# Reading mutations in a minibinder against a cupin protein

The binder covers a patch of beta strands and adjoining loops on a cupin domain-containing protein from a Deltaproteobacteria bacterium. This surface offers charged side chains, proline rings and exposed backbone. The binder is a helical miniprotein of 92 residues.

Target sequence: MKFIRLYSGDDGQSHFEELERSEGSALFSKLESATAVVFKNDPAPHLVEWHPAPRRQYMITLSGSVDIRIADGTVKTFGPGDVLLAEDLTGQGHTAVAKNWVRAFVHLD

Starting binder sequence: LRETIERIERVLEEMREVVENEKDPKKAQSRLLRAISKLYQLFKKIKGMRKGYIAGLFFEDAAEKGDLEEAKERFEALRKAVEEDLEKARRQ

In silico complex, binder last:
């Protein structure tokens, strides 16, 4: 299971950070407020061009996958059970390549 | 409040220009997704932008799919929803 943070750096680019389940971290069992849950289904492969995250949100893949690319060429694949905390709200953002991608978005704003 | 409203109106004008004039579909998609993100950040600075936010979600979905004709229709709904929200915000 991947649990990855995507954020905007001072260089105007998105970066990945692995979120850890350390003893000092309350990543799990954390109470968080959410404003909406949205389920989306992309039955055909497609590319979403460079964009920042529209808001702070979790993305949880339920089936299929998405490849998220950032400016340095790094690509991370999110399959079933993988979680992205998307908060790269500024800068160039990322691209997404969806492959039969069913997911839940949890809006945090 | 006045400065934030002016910024919202400028973002809406940018979006209108893209849906009407951008000939490269991939560039249009990127520009529209960037613009809607700016719009959401500005909405957070004003209470009561619910109609704009909801209409924005429909617009965002159309843009993500690359359906620029639907995005144009959703933009008109978004513009109207935002103007309604802003009229209420000005009275507060």
């Amino acid at each position: 299971m991947k649990f990855i943070r995507l954020y905007s750096g001072d260089d105007g680019q998105s970066h990945f950070e692995e979120l850890e389940r350390s003893e000092g971290s309350a990543l799990f069992s954390k109470l968080e407020s959410a404003t909406a849950v949205v389920f989306k289904n992309d039955p055909a492969p497609h590319l979403v061009e460079w964009h920042p995250a529209p808001r702070r949100q979790y993305m949880i893949t339920l089936s299929g996958s998405v490849d998220i690319r950032i400016a340095d060429g790094t690509v991370k694949t999110f399959g079933p059970g993988d979680v992205l905390l998307a908060e790269d709200l500024t800068g160039q953002g990322h691209t997404a390549v969806a492959k039969n991608w069913v997911r839940a978005f949890v809006h945090l704003d | 409040l006045r400065e934030t409203i002016e910024r919202i109106e400028r973002v809406l004008e940018e979006m209108r220009e893209v849906v009407e004039n951008e000939k490269d579909p991939k560039k249009a998609q990127s520009r529209l997704l960037r613009a809607i993100s700016k719009l959401y950040q500005l909405f957070k600075k004003i209470k009561g932008m619910r109609k704009g936010y909801i209409a924005g979600l429909f617009f965002e979905d159309a843009a993500e799919k690359g359906d620029l004709e639907e995005a144009k229709e959703r933009f008109e709904a978004l513009r109207k929803a935002v103007e309604e929200d802003l009229e209420k915000a000005r009275r507060q």

At the start, binder helix 2 lies along the target loop from Glu49 to Arg55, while helix 3 meets the end of that loop and the target's strand residues Lys40 and His107. Every structure here, and every gain, loss or lack of change, is computed rather than measured. Each trial mutates the working design, meaning the best binder so far, and is compared with it.

## Trial 1

Q: What does E60D, in binder helix 3, do to binding?

A: It is predicted to weaken binding sharply. Binder Glu60 rests against target Pro54 and forms a salt bridge with target Arg55, whereas the mutant cannot be placed reliably on the target. Aspartate keeps the charge but is one carbon shorter, so reach probably matters here. Glu60 stays.

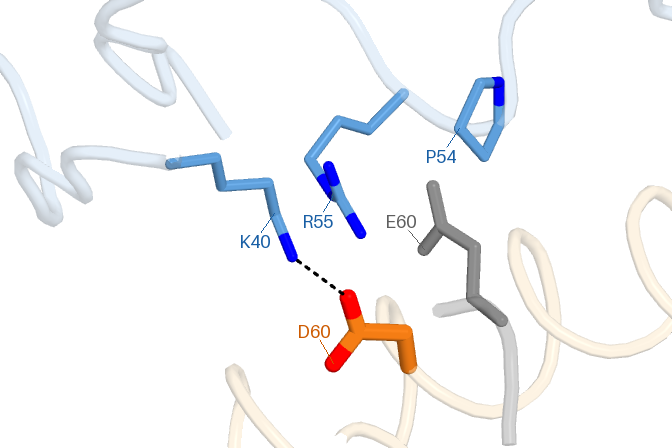
E60D beside target Lys40, Pro54 and Arg55, with the old side chain gray, the new one orange and target residues blue. Throughout, dashed lines are the polar contacts of just the one model drawn; the text goes by what most predictions agree on, which may be fewer bonds.

## Trial 2

Q: How do L33M and R34D in helix 2 fare alongside D61N in helix 3?

A: Together they are predicted to weaken binding, and they are dropped. Binder Leu33 sits against target His51. Binder Arg34 lies on target Pro52 and hydrogen bonds to the backbone of Gly91 and Gln92, while binder Asp61 grazes target Lys40. The mutant's binding mode is uncertain. A short, negative aspartate could not donate arginine's hydrogen bonds, though any of the three mutations may contribute.

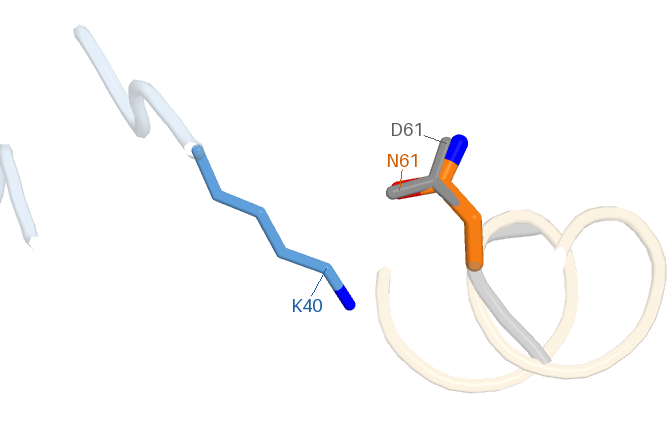
D61N near target Lys40, with the variant laid onto the earlier design's pose.

## Trial 3

Q: What follows from L33M and Y40Q in helix 2, plus L57K in helix 3?

A: Binding is predicted to weaken greatly, so the working design stands. No dependable arrangement emerges for the mutant. Besides altering the contact with target His51, it removes the ring that binder Tyr40 lays against target Pro54 and Arg55. Binder Leu57 lightly contacts target Arg55 and His107, so a lysine there might be repelled by the arginine.

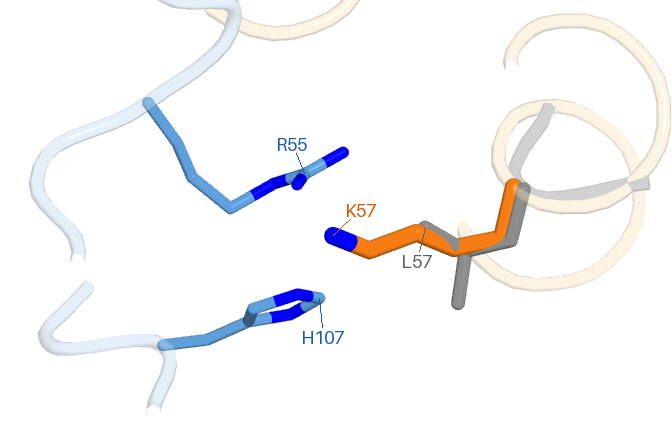
L57K near target Arg55 and His107, overlaid on the earlier pose.

## Trial 4

Q: How does binding respond to E64D in helix 3?

A: The mutation is predicted to weaken it severely. Binder Glu64 makes a salt bridge with target Lys40, and with aspartate the complex is no longer modelled with confidence. As at position 60, the likely explanation is that the shorter acid cannot bring its charge close enough. Glu64 is retained.

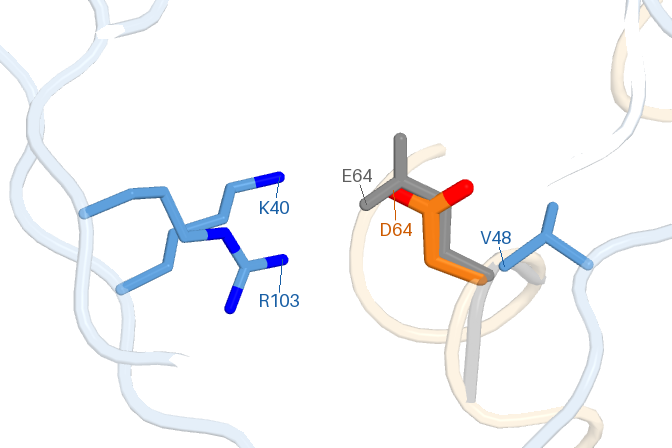
E64D with target Lys40, Val48 and Arg103, overlaid on the earlier pose.

## Trial 5

Q: What happens with Y40I and Q41I in helix 2, and Y53E in helix 3?

A: The set is predicted to weaken binding and is discarded. Binder Tyr40 leans on target Pro54 and Arg55, which binder Gln41 only brushes, and binder Tyr53 hydrogen bonds to target Arg55 and His107. Removing both tyrosines plausibly strips away much of the arginine's surroundings, but the mutant's placement is too uncertain to confirm this.

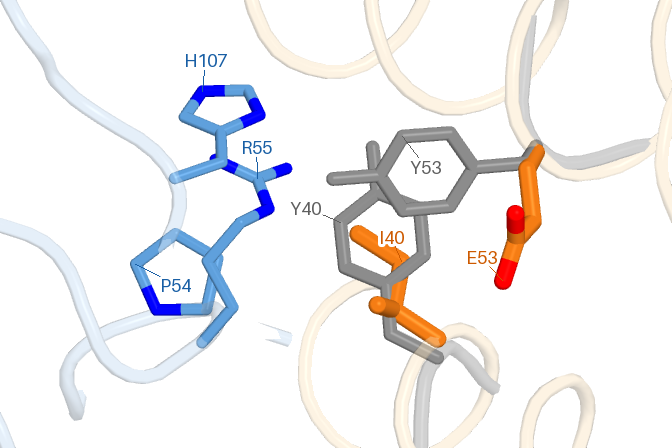
Y53E and Y40I around target Pro54, Arg55 and His107, overlaid on the earlier pose.

## Trial 6

Q: Helix 2 receives K26S, Q29R and R34K. What is the effect?

A: These are predicted to weaken binding substantially, and none is kept. Binder Lys26 lies against target Glu49, while binder Gln29 contacts target Val48 and hydrogen bonds to the Glu49 backbone. The new contacts cannot be established. Lysine at position 34 preserves the charge but lacks arginine's branched hydrogen-bonding group, so the hold on the target backbone may suffer there as well as at position 29.

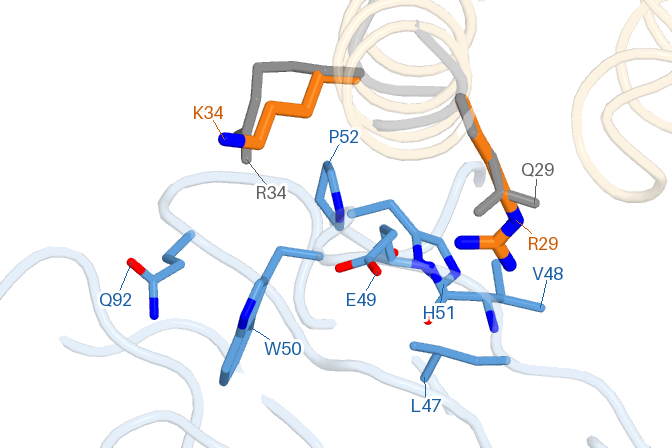
R34K and Q29R near target Leu47 through Pro52 and Gln92, overlaid on the earlier pose.

## Trial 7

Q: What does the charge reversal R74E do in helix 4?

A: Predicted binding stays about the same. Neither side chain makes a lasting contact with the target, which probably explains the tolerance. The working design keeps Arg74.

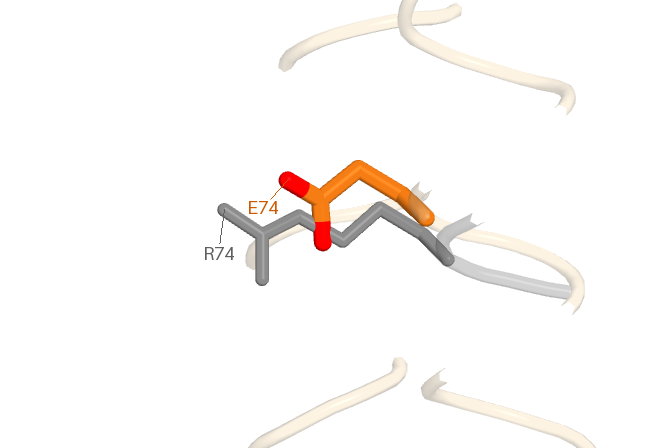
R74E, with no target residue close enough to draw.

## Trial 8

Q: How does Q41W, in helix 2, affect binding?

A: It is predicted to leave binding essentially unchanged. Binder Gln41 skims target Pro54 and Arg55, whereas the tryptophan settles against target Asn41, Asp42 and Pro43, with the binder sitting differently on the target. These contacts therefore belong to an alternative arrangement and cannot be counted as additions to the old one. Gln41 stays.

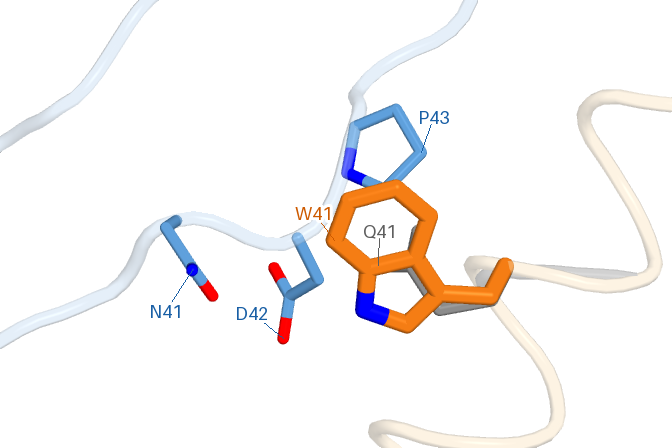
Q41W near target Asn41, Asp42 and Pro43, with the old binder laid onto the new pose.

## Trial 9

Q: What comes of Y53H and L57V in helix 3, with L86V in helix 4?

A: The combination is predicted to weaken binding and is set aside. It yields no trustworthy bound structure. Histidine may be too short to reproduce binder Tyr53's hydrogen bonds to target Arg55 and His107, and valine offers those residues less surface than Leu57 does. Binder Leu86 has no regular target contact, although shrinking it could affect the binder's fold.

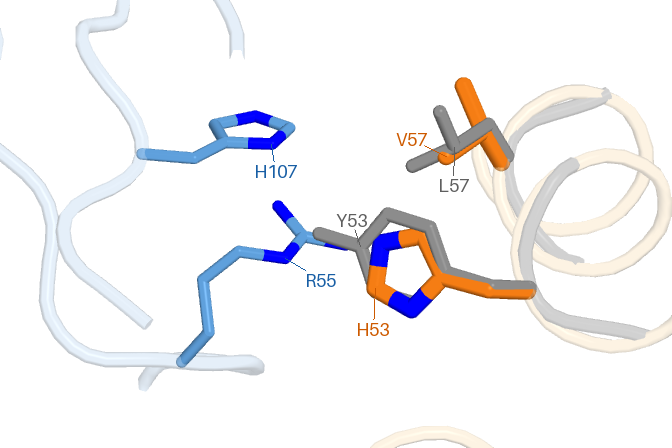
Y53H and L57V beside target Arg55 and His107, overlaid on the earlier pose.

## Trial 10

Q: How does the design fare with Y40R, L57R and D61K?

A: Predicted binding weakens by a wide margin, and the mutations are dropped. Binder Tyr40 and Leu57 both neighbour target Arg55, and binder Asp61 is near target Lys40. Each mutation thus brings positive charge toward positive charge. Repulsion is a reasonable inference, though the mutant has no well-defined position in which to check it.

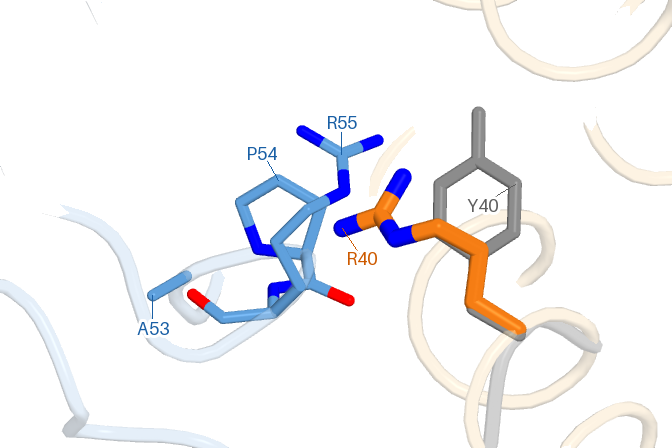
Y40R near target Ala53, Pro54 and Arg55, overlaid on the earlier pose.

## Trial 11

Q: What does L57I do on its own?

A: It makes little difference to predicted binding. Isoleucine has the same size as leucine and makes the same glancing contact with target Arg55 and His107, so moving the branch point seems to matter little. Leu57 remains in the working design.

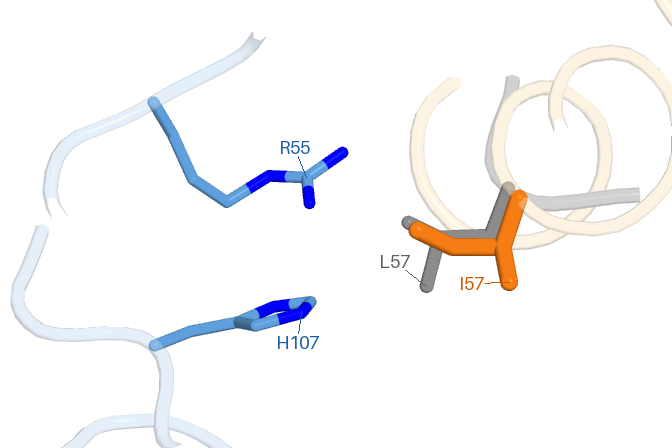
L57I beside target Arg55 and His107.

## Trial 12

Q: Helix 3 receives G52A, L57F and K65R. What is the effect?

A: They are predicted to strengthen binding greatly, and all three enter the working design. Where leucine made only marginal contact, binder Phe57 presses against Val38, Lys40 and His107 on the target's strands. A broad aromatic ring plausibly fills space that leucine and isoleucine leave open. Positions 52 and 65 have no persistent target contact before or after, but alanine generally stabilizes a helix relative to glycine, so the gain cannot be assigned to Phe57 alone.

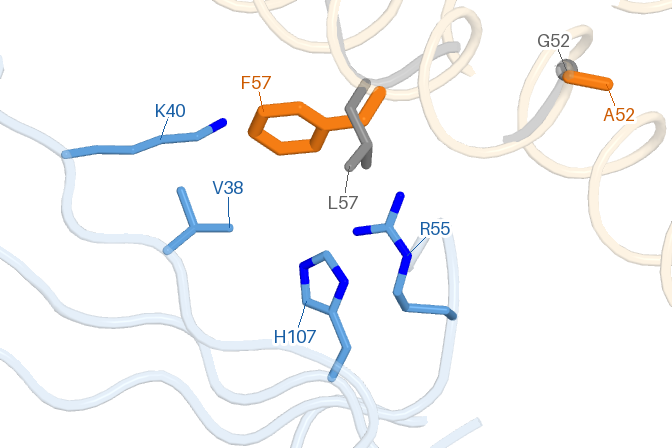
L57F and G52A with target Val38, Lys40, Arg55 and His107.

## Trial 13

Q: What follows from L39M, F58L and A89L, in binder helices 2, 3 and 4 respectively?

A: Binding is predicted to strengthen, and this variant becomes the working design. None of these positions consistently touches the target in either version, so the contacts do not explain the gain. A change in how the binder's helices fit together is one possibility.

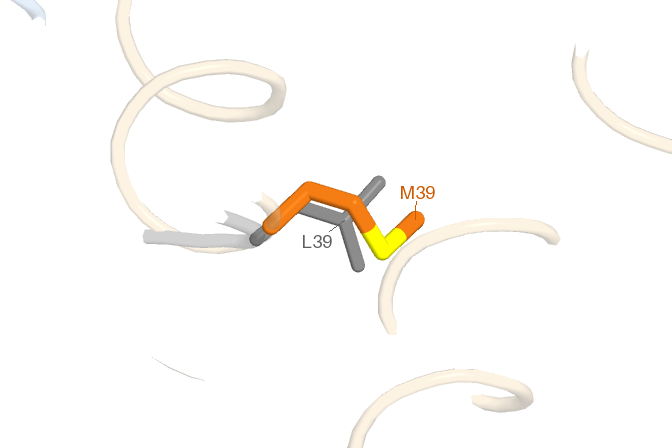
L39M, with no target residue near enough to show.

## Trial 14

Q: How do Y40Q and K44A in helix 2 fare with F57V in helix 3?

A: The trio is predicted to weaken binding markedly and is rejected. Binder Tyr40 now hydrogen bonds to target Arg55 as well as lying against it and Pro54, and glutamine keeps only the Pro54 contact. Binder Ala44 loses lysine's salt bridge to target Asp109, and binder Val57 hardly reaches the surface that phenylalanine covered. A salt bridge that the working design has between binder Asp61 and target Lys40 also disappears.

In return, binder Ser37 touches target Pro54 and hydrogen bonds to the Pro52 backbone, and binder Gln41 bonds to the backbone of target Ala53. These gains apparently fall well short of the losses.

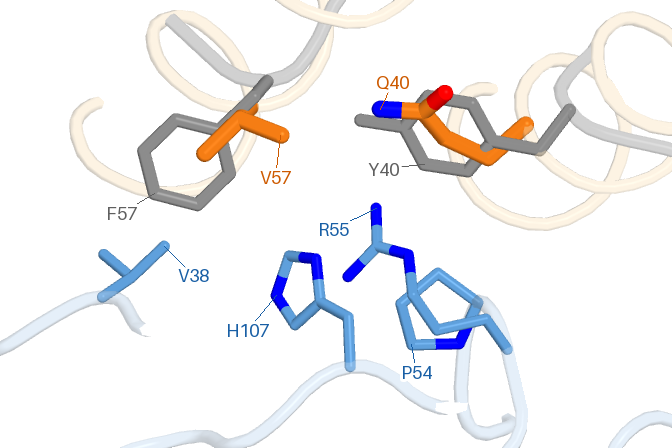
F57V and Y40Q with target Val38, Pro54, Arg55 and His107.

## Trial 15

Q: How does binding respond to I36T in helix 2?

A: This mutation is predicted to strengthen binding and is carried forward. Neither isoleucine nor threonine holds a contact with the target. However, neighbouring binder Ser37 gains hydrogen bonds to the backbone of target Ala53 and Leu89, and binder Tyr53 now nestles against target Arg55. The smaller side chain may let the helices seat a little differently against the loop.

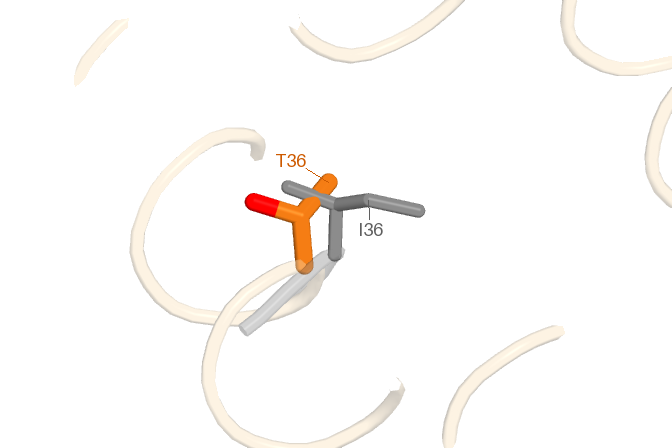
I36T, with no target residue close enough to draw.

## Trial 16

Q: What happens when helix 2 takes K26N, S30W and Y40L?

A: Binding is predicted to weaken sharply, so the working design stands. Binder Asn26 retains only a trace of lysine's contact with target Glu49. Binder Trp30 lies against target Glu49 and Trp50 but lacks serine's hydrogen bond to the Trp50 backbone. Binder Leu40 keeps target Pro54 and loses Arg55.

Elsewhere, binder Gln29 and Arg34 stop resting on target Val48 and Pro52, and a backbone bond from binder Ser37 shifts from target Ala53 to Pro52. Binder Lys44 gains a bond to the target Asp109 backbone, and binder Phe57 reaches target Lys40. The pattern suggests a poorer fit along the loop that the added contacts cannot offset.

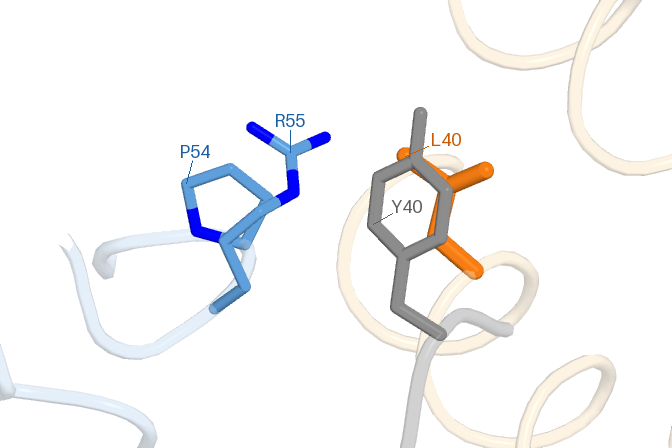
Y40L beside target Pro54 and Arg55.

## Trial 17

Q: What is the result of Q29I, S30W and R34H, all in helix 2?

A: They are predicted to weaken binding greatly and are discarded. Binder Ile29 loses glutamine's hold on target Val48 and Glu49. Binder His34 still meets target Pro52 but gives up arginine's bonds to the Gly91 and Gln92 backbone. Binder Trp30 leans on target Trp50 and bonds to the backbone of Gln92 instead of Trp50. Added bulk seems a poor exchange for the original hydrogen bonds, although the three effects cannot be separated.

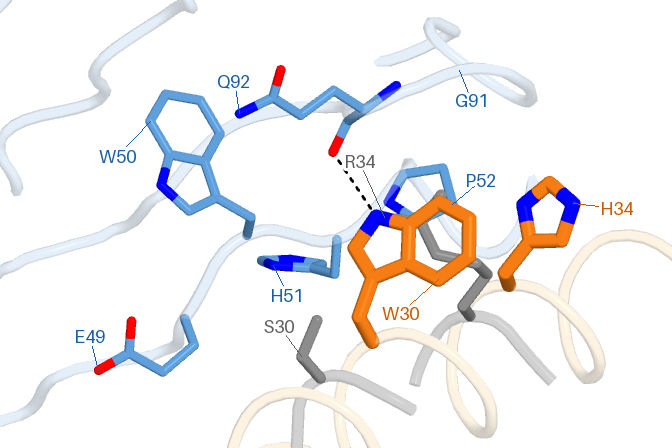
R34H and S30W with target Glu49 through Pro52, Gly91 and Gln92.

## Trial 18

Q: What do R34M, Y40K and D61Q do together?

A: The set is predicted to weaken binding severely and is not adopted. Where the mutant would sit is unclear. Methionine cannot donate binder Arg34's hydrogen bonds, lysine replaces binder Tyr40's ring with a positive charge near target Arg55, and neutral glutamine cannot form binder Asp61's salt bridge to target Lys40. Any of these could contribute.

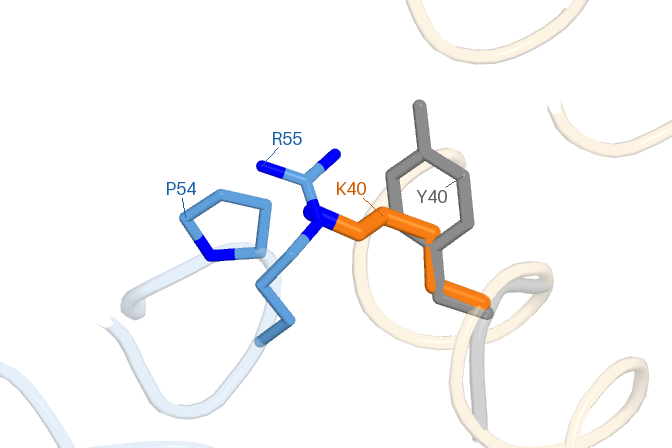
Y40K near target Pro54 and Arg55, overlaid on the earlier pose.

## What this target wants from a binder

The best design carries I36T, L39M, G52A, L57F, F58L, K65R and A89L. It is predicted to bind far more strongly than the start, with a confidently modelled interface.

Final binder sequence: LRETIERIERVLEEMREVVENEKDPKKAQSRLLRATSKMYQLFKKIKGMRKAYIAGFLFEDAAERGDLEEAKERFEALRKAVEEDLEKLRRQ

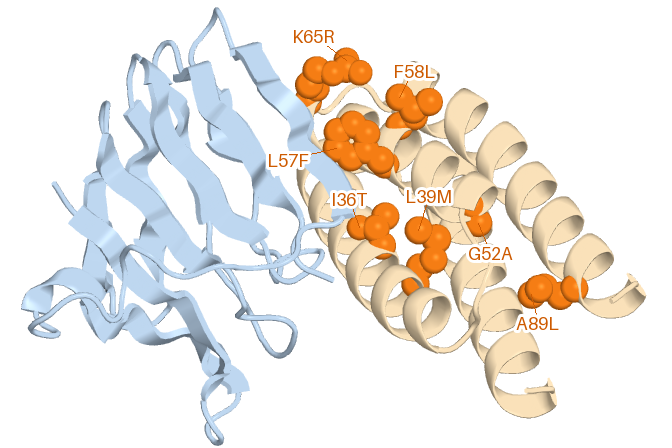
The whole final complex, with the target pale blue, the binder pale orange and side chains that differ from the start as orange spheres.

Along the target's loops, the predictions favor polar side chains that hydrogen bond to exposed backbone. Binder Gln29, Ser30, Arg34 and Ser37 do this, while binder Lys26 and Leu33 lie against the loop and Lys44 pairs with target Asp109.

Around target Pro54, Arg55, His107 and Val38, they favor aromatic rings: tyrosines at binder positions 40 and 53, and phenylalanine at 57. Facing target Arg55, Lys40 and Arg103, they favor the binder's acidic Glu60, Asp61 and Glu64. Single mutations support glutamate over aspartate at 60 and 64, and threonine over isoleucine at 36, away from direct contact. The other preferences rest on grouped mutations and modelled contacts, so they are less certain.

The predictions argue against shortening those glutamates, removing the interface's aromatic rings, placing positive charge at binder positions 40, 57 and 61, or trading backbone hydrogen bonds for bulk.